# Substitutions in an antibody Fv against a PqqD family protein

The target is a PqqD family protein from Pseudomonadota: MSFDRIRRAFADGRLTANPLDDGSGVVLDTAGERLLTMNATGMALVQAIEAGTTDEAALTEVLTSRFEVDQERALADLRQFVERLVEALN

The starting Fv, numbered sequentially along each chain: VH: EVQLQQSGPELVKPGASVKISCKASGYTFTNYRMNWVKQSHGKSLEWIGDIDTGTGKTSYNQKFKARATLTVDKSSSTAYMELRSLTSEDSAVYYCVKSVYMPPFGFQEFVWGTGTTVTVSS VL: DIVMTQSPASLAVSLGQRATISCRASKSLSDRSRSLMHWYQQKPGQPPKLLIYLVSKLISGVPVRFSGSGSGTDFTLNIHPVEEEDVATYYCQHLEPLRLTFGSGTKLEIK

The two are predicted to dock like this:
Amino acid sequence: MSFDRIRRAFADGRLTANPLDDGSGVVLDTAGERLLTMNATGMALVQAIEAGTTDEAALTEVLTSRFEVDQERALADLRQFVERLVEALN
Amino acid sequence: EVQLQQSGPELVKPGASVKISCKASGYTFTNYRMNWVKQSHGKSLEWIGDIDTGTGKTSYNQKFKARATLTVDKSSSTAYMELRSLTSEDSAVYYCVKSVYMPPFGFQEFVWGTGTTVTVSS
Amino acid sequence: DIVMTQSPASLAVSLGQRATISCRASKSLSDRSRSLMHWYQQKPGQPPKLLIYLVSKLISGVPVRFSGSGSGTDFTLNIHPVEEEDVATYYCQHLEPLRLTFGSGTKLEIK
Repeated sequence: MSFDRIRRAFADGRLTANPLDDGSGVVLDTAGERLLTMNATGMALVQAIEAGTTDEAALTEVLTSRFEVDQERALADLRQFVERLVEALN
Repeated sequence: EVQLQQSGPELVKPGASVKISCKASGYTFTNYRMNWVKQSHGKSLEWIGDIDTGTGKTSYNQKFKARATLTVDKSSSTAYMELRSLTSEDSAVYYCVKSVYMPPFGFQEFVWGTGTTVTVSS
Repeated sequence: DIVMTQSPASLAVSLGQRATISCRASKSLSDRSRSLMHWYQQKPGQPPKLLIYLVSKLISGVPVRFSGSGSGTDFTLNIHPVEEEDVATYYCQHLEPLRLTFGSGTKLEIK
């Protein structure tokens, strides 16, 4: 599953999360030597994945509980985000 | 691995046009924007414009809009920048730069191409 | 509309000495925005490469003779000791969405 690939990238040190005080931050891609910027929503999502949450429903709940978006929109946004992040790891 | 391979150096005469290519690999070309940036000899970097590679929709720096044309060929995953009516001030290194911006997450990324030197001389 | 101004525009430093490059934001940054300051190294004929991120964090493989610091509107890149391979142009960048913006650049040469 694509979520588990992201979790493994954090576990392997390929990705490193760098949160800032406001909840936003950057993810460093060590292989590509590049920065992936994130707002607080994006950081919350990648940190949940890093911590072991790789279930789509649970991750969708991270978005809906924090950001007052309906479940359908949150699911669509989550899928697009994960697709882009996985593509960055290729 | 993401790669943006640009075409080789160009030597052109004043008044001519140049068309530079940027071949993308390692990602889904149509999901990202392609930017073009000019770097004059040891000077700051200037943004020329960008193109949504999926829709073909373009945005241009006002300074370049009359002379620059950005296009894509989706089938070869190649972006192009054409610059017309060249002068010696156009002698520079030109870069393509892949970018994405996903507002719900503030997600942003930039990947640079290999660069193309353009020399305009008589 | 934040402009990043670097000084000096160029400097020549003897091998083994210290190079100090400054970057100043045109207006005050929020406390958190200040952390989004990065440094790039660009060698002739190559694209810029990320050197330091989040003010002071070194990219893997960058020698510890490079260091970054700063606060408020003022940020500094230090190279000590300077080696021949460090000849390059250095750019600071404040990460803003929508536009690729860099500081004015500082060219480092060996005396």

All structures and outcomes here are computed predictions, not measurements, and real binding may differ.

## Candidate 1

What verdict would you give VH F105V with VH Q108N, taking the starting design as the reference?

Unfavourable; predicted binding goes down. VH Phe105 nestles among target Thr41, Gly42, Leu45, Leu63, Asp77 and Phe81. Valine loses Gly42, Leu45 and the backbone hydrogen bond to target Asn39, which passes to VH Gly106. VH Asn108 keeps the backbone bond to target Thr37, so an underfilled pocket is the likelier cause.

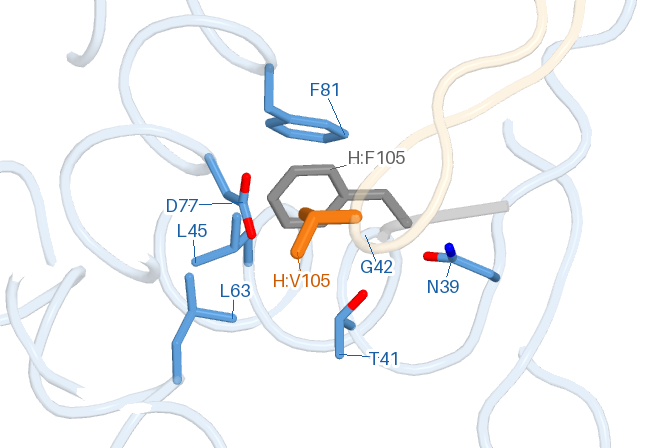
VH F105V, old side chain gray and new orange, with target residues including Leu45, Leu63 and Phe81 in blue. The close-ups each come from a single predicted structure, whose polar contacts are dashed; the discussion ignores those that don't recur across predictions.

## Candidate 2

Up, down or flat: how do VH F105W and VH G106R affect binding?

Down, by prediction. VH Trp105 keeps only target Phe81 from the pocket and loses the bond to Asn39. VH Arg106, like the glycine, merely grazes the target. Tryptophan may be too bulky, or the loop may need glycine's flexibility.

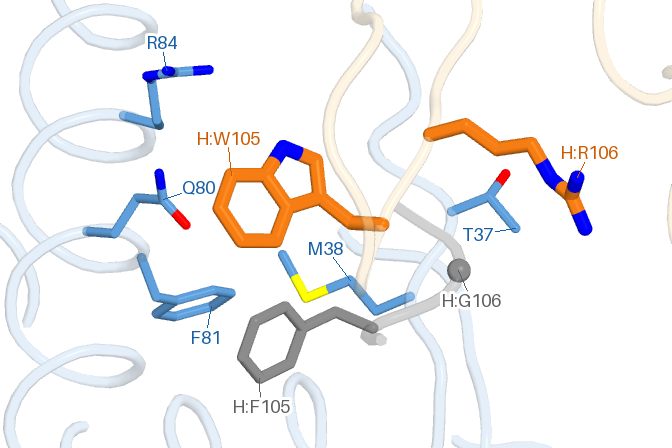
VH F105W and G106R near target Thr37, Met38 and Phe81, with the old binder laid onto the new pose.

## Candidate 3

Is binding diminished by VH Y27R with VH F107W?

No, it is predicted to be about the same, and the reference stays. VH Trp107 keeps phenylalanine's contacts with target Leu36, Met38 and Phe81 and adds Arg84 and Leu85. However, VH Arg27 gives up tyrosine's packing against target Glu87, and its CDR-H1 neighbours lose contacts with Arg84 and Glu87. Gains and losses may cancel.

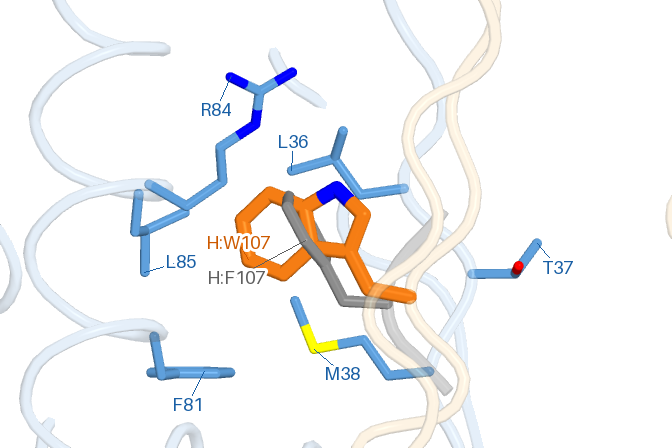
VH F107W beside target Leu36, Met38, Phe81, Arg84 and Leu85.

## Candidate 4

Would VH Y32G with VL L95Y be preferred over the reference?

No, the reference is expected to bind better. VH Tyr32 lies against target Arg84 and Glu87 and hydrogen-bonds to the latter; glycine has no side chain to do either. VL Tyr95 only brushes target Thr37, where leucine packs. Either loss could matter.

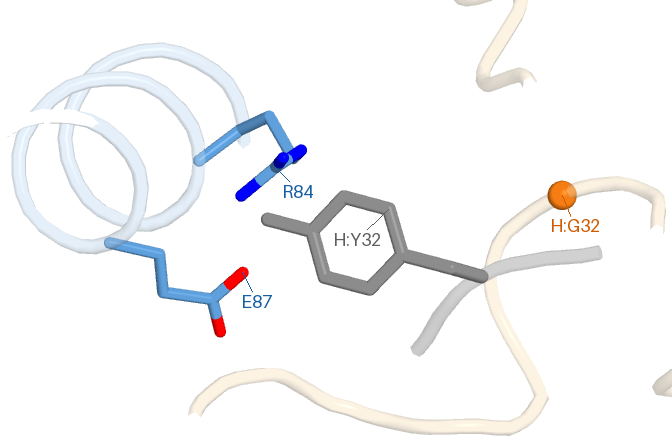
VH Y32G beside target Arg84 and Glu87.

## Candidate 5

What is your verdict on VH Q108E with VL I59H?

Strongly unfavourable; computed binding falls a long way. In the reference, VH Gln108 pairs backbones with target Thr37, and VL Ile59 rests on target Leu28. The candidate cannot be placed reliably, so its contacts offer no explanation. Added charge and lost hydrophobic packing are both possibilities.

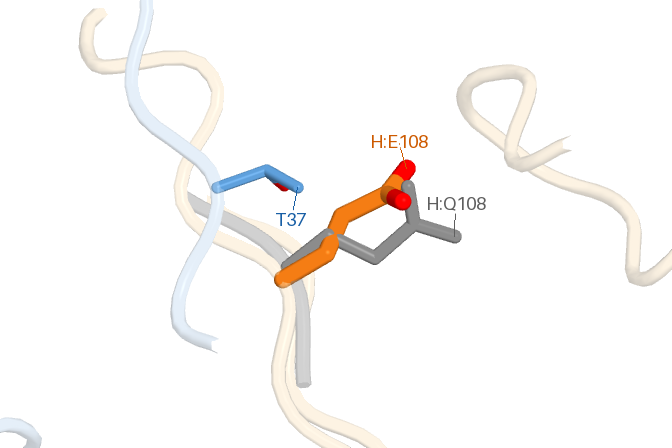
VH Q108E beside target Thr37.

## Candidate 6

Does binding go up, go down or stay flat with VH F107Y and VL V55I?

Up, by a large predicted margin, and this becomes the reference. VH Tyr107 covers target Leu36, Met38 and Phe81 just as phenylalanine does, while VL position 55 makes no lasting contact before or after. Elsewhere, VL Arg32 gains a hydrogen bond to target Ser24. Tyrosine keeps a ring suited to this hydrophobic patch and adds a polar tip, but the contacts neither explain so large a gain nor assign it to one substitution.

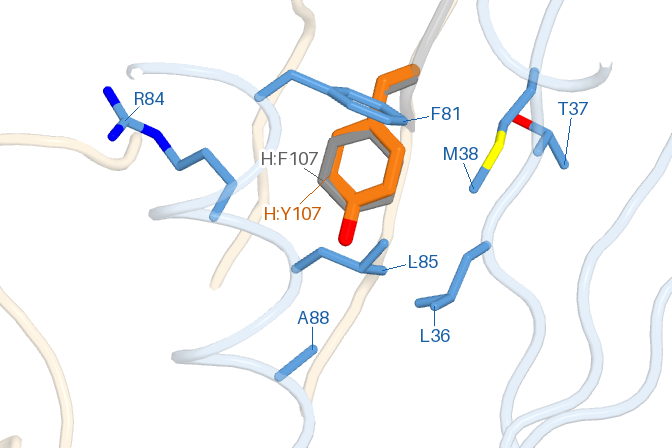
VH F107Y beside target Leu36, Met38 and Phe81.

## Candidate 7

Do VL Y53D and VL K57G diminish binding?

Yes, greatly, in the prediction. VL Tyr53, a framework residue, lies across target Asn18, Leu28 and Leu35, whereas VL Lys57 only skims Asn18. No dependable pose emerges for the candidate, but replacing a ring with a short acid beside leucines is plausibly costly.

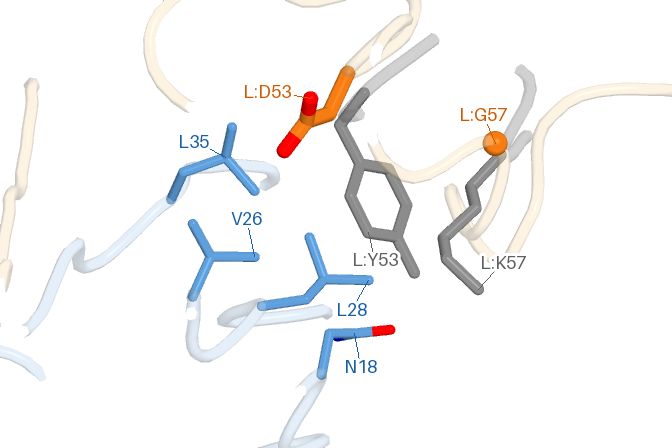
VL Y53D and K57G laid onto the earlier design's pose, near target Asn18, Leu28 and Leu35.

## Candidate 8

Would you choose VH N31S with VH Y107W over the reference?

No, the reference is predicted to bind far better. Tryptophan again extends to target Arg84 and Leu85, while VH Ser31 nearly loses asparagine's contact with Arg84. Together with candidate 3, this suggests that tryptophan's wider reach is no substitute for tyrosine, although the serine may share the blame.

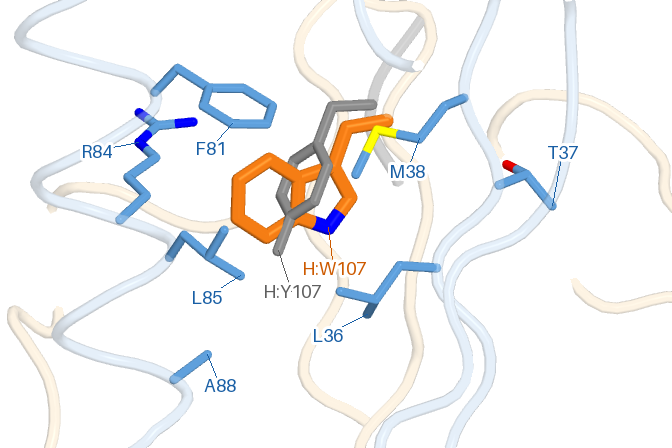
VH Y107W beside target Met38, Phe81, Arg84 and Leu85.

## Candidate 9

How would you judge VH Y32K with VH F105L?

Very unfavourable; modelled binding drops sharply. VH Lys32 trades tyrosine's packing for a salt bridge to target Glu87, but also brings a positive charge close to target Arg84. VH Leu105 keeps the bond to target Asn39 yet no longer reaches Leu63 or Asp77. Repulsion and reduced packing probably outweigh the new bridge.

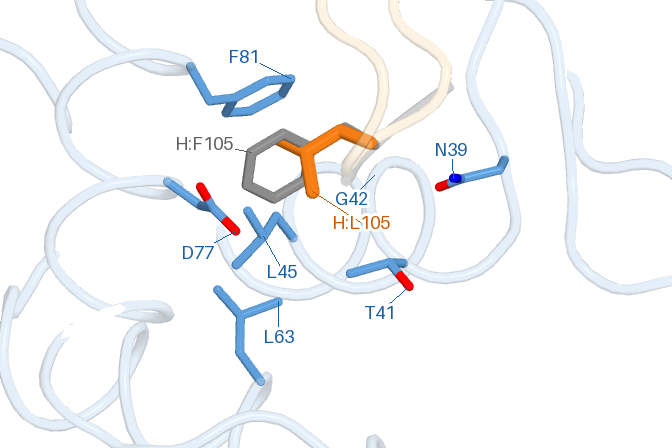
VH F105L among target Asn39, Leu45, Leu63, Asp77 and Phe81.

## Candidate 10

Up, down or flat: where do VH P104R and VL Y53R take binding?

Far down, as computed. VH Arg104 keeps proline's contacts with target Asn39 and Asp77, adding a salt bridge to Asp77 and packing against Val69. VL Arg53 holds target Leu35 but lets go of Asn18 and Leu28. A charged residue on this leucine-rich surface seems the likelier liability.

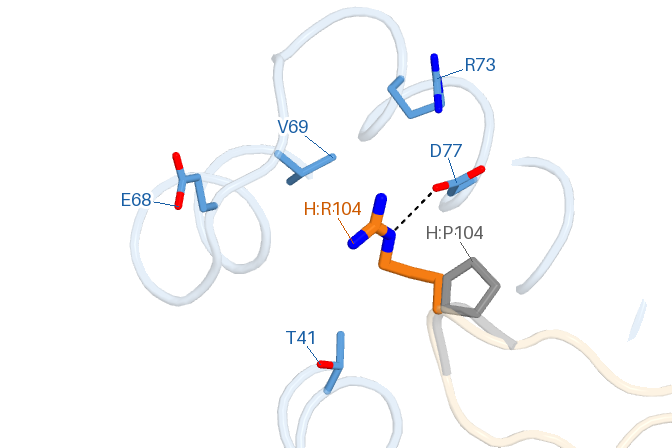
VH P104R near target Val69, Arg73 and Asp77.

## Candidate 11

Is binding weakened by VH T28A with VH P104A?

No, predicted binding is roughly unchanged, and the reference stands. VH Ala28 loses threonine's side-chain hydrogen bond to target Glu87, and VH Ala104 loses proline's packing against target Asp77. Both keep their backbone bonds, to Glu87 and Asn39 respectively, so the original side chains appear to contribute little.

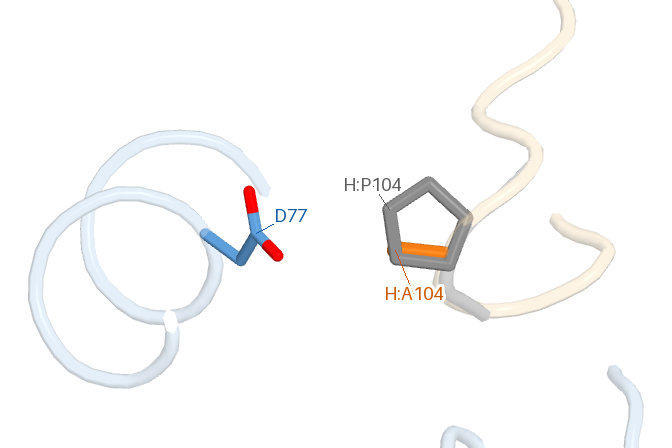
VH P104A beside target Asp77.

## Candidate 12

Is VH G26F with VL Y53V preferable to the reference?

No, the reference has much better predicted binding. VL Val53 touches target Val26 in place of Asn18, Leu28 and Leu35, and CDR-L1 loses contacts with target Leu20 and Leu35. VH Phe26 loses even glycine's faint contact. This is another poor outcome without VL Tyr53, which suggests that the ring matters, though it is never replaced alone.

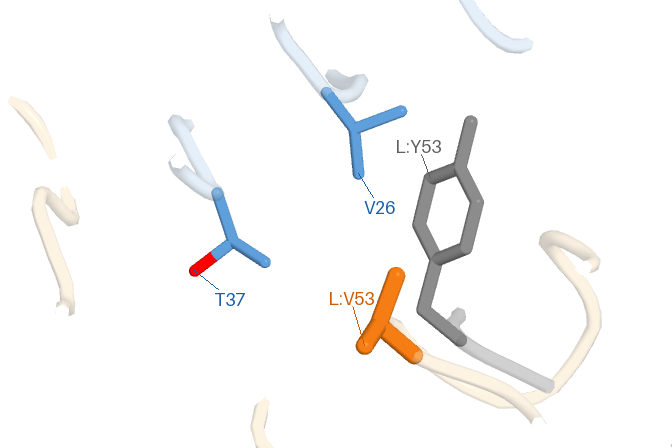
VL Y53V near target Val26 and Thr37, with the old binder laid onto the new pose.

## Candidate 13

What verdict fits VH E109L with VH V111Y?

Unfavourable; expected binding goes down steeply. VH Leu109 sits against target Arg34 and Leu36 but cannot form glutamate's salt bridge to Arg34. VH Tyr111 keeps valine's contact with that arginine and adds a hydrogen bond. The bond may be poor compensation for the lost charge pair, or the larger ring may carry its own cost.

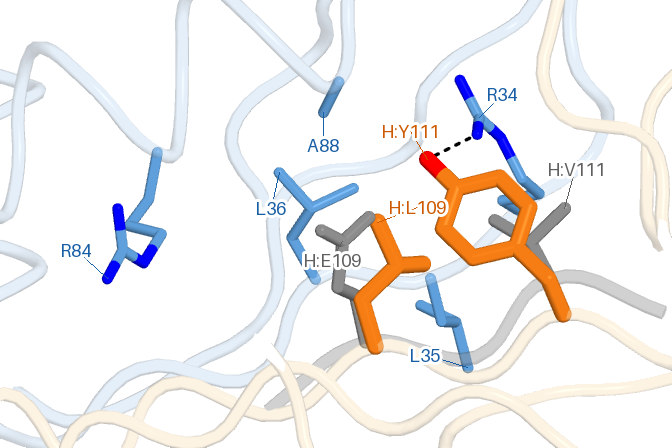
VH E109L and V111Y near target Arg34 and Leu36.

## Candidate 14

Is binding up, down or flat with VH G26L and VH Y107E?

Down, and the predicted loss is large. VH Glu107 makes a backbone bond to target Thr37 but abandons Leu36, Met38 and Phe81, a nonpolar patch ill suited to a carboxylate. VH Leu26 makes no stable contact where glycine has hardly any, so the missing ring is the main suspect.

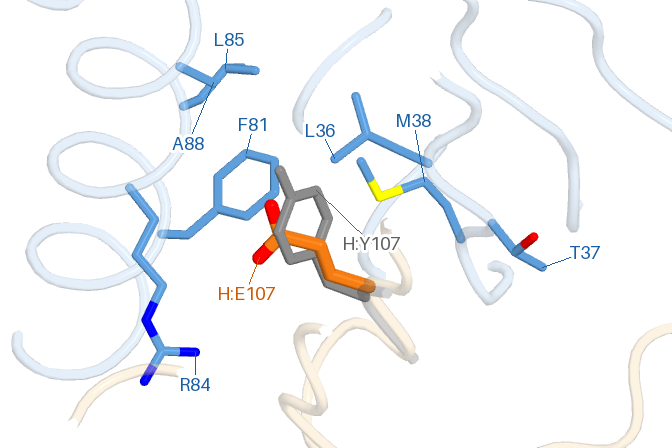
VH Y107E beside target Leu36, Thr37, Met38 and Phe81.

## Candidate 15

Is binding diminished with VH Y27N and VH E109Q?

Yes, it is computed to be much diminished. VH Gln109 has nearly glutamate's shape and still touches target Leu36, but the salt bridge to Arg34 is gone. VH Asn27 loses tyrosine's contact with target Glu87, and VH Asn31 and Tyr32 come away from target Arg84. As in candidate 13, the charge seems important, though the loosened CDR-H1 could also contribute.

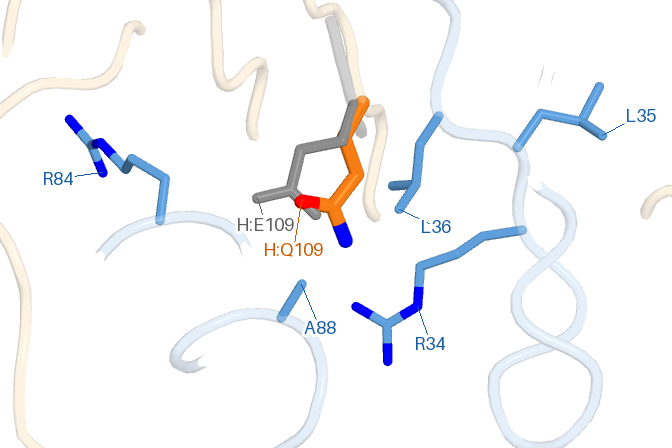
VH E109Q near target Arg34 and Leu36.

## Candidate 16

Would VH Y107N with VH F110I be favoured over the reference?

No, the reference is modelled to bind far better. The candidate has no trustworthy pose, so only the old contacts can guide us. VH Phe110 scarcely meets target Arg34, whereas VH Tyr107 covers a hydrophobic patch that a small, polar asparagine would probably leave bare.

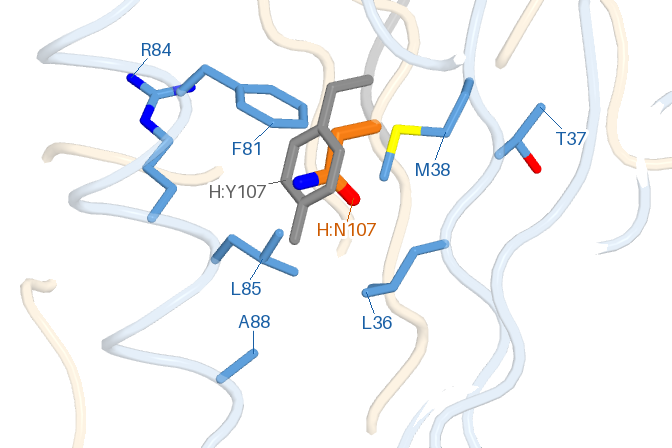
VH Y107N with target Leu36, Met38 and Phe81.

## Candidate 17

What verdict would you give VH P104R with VH E109D?

Favourable; predicted binding goes up, and this becomes the reference. VH Arg104 keeps the backbone bond to target Asn39 and adds a salt bridge to Asp77, which proline cannot make. The shorter VH Asp109 preserves the bridge to target Arg34 and the contact with Leu36, and also packs against Arg34. Charge pairing plausibly helps, though neither substitution is isolated. The result also points to VL Y53R as the trouble in candidate 10.

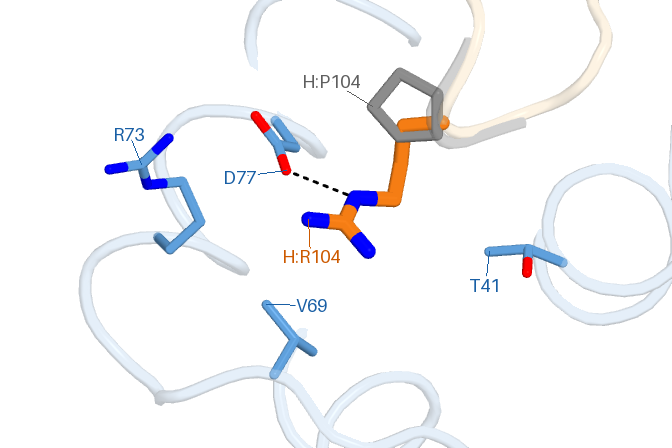
VH P104R near target Thr41, Val69, Arg73 and Asp77.

## What the predictions favour

Candidate 17 is the best overall, with far better predicted binding than the start. It carries VH P104R, F107Y and E109D, and VL V55I: VH: EVQLQQSGPELVKPGASVKISCKASGYTFTNYRMNWVKQSHGKSLEWIGDIDTGTGKTSYNQKFKARATLTVDKSSSTAYMELRSLTSEDSAVYYCVKSVYMPRFGYQDFVWGTGTTVTVSS VL: DIVMTQSPASLAVSLGQRATISCRASKSLSDRSRSLMHWYQQKPGQPPKLLIYLISKLISGVPVRFSGSGSGTDFTLNIHPVEEEDVATYYCQHLEPLRLTFGSGTKLEIK

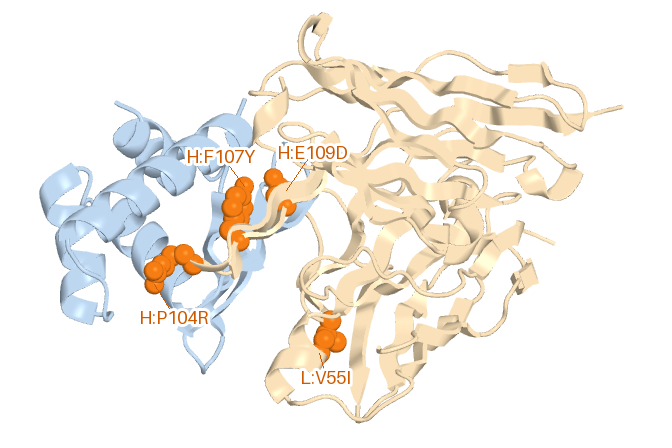
The final complex, target pale blue and binder pale orange, with side chains that differ from the start as orange spheres.

Because the substitutions come in pairs, preferences at single positions are inferences. In CDR-H3, the predictions favour phenylalanine at VH 105, in the pocket lined by target Leu45 and Phe81, and tyrosine at VH 107, over target Leu36, Met38 and Phe81. Backbone bonds to target Thr37 and Asn39 hold this loop in place. Complementary charges flank the rings: arginine at VH 104 for target Asp77, and an acid at VH 109 for target Arg34.

Beyond that loop, they favour keeping VH Tyr32 against target Arg84 and Glu87, and VL Tyr53 against target Leu28 and Leu35. Alanine appears tolerated in place of VH Thr28 and Pro104.

The predictions argue against shrinking these rings, putting charges on the hydrophobic patches, placing a positive residue beside target Arg84, or neutralising VH 109. Extra bulk is no remedy either, since no candidate with tryptophan at VH 105 or 107 improves predicted binding.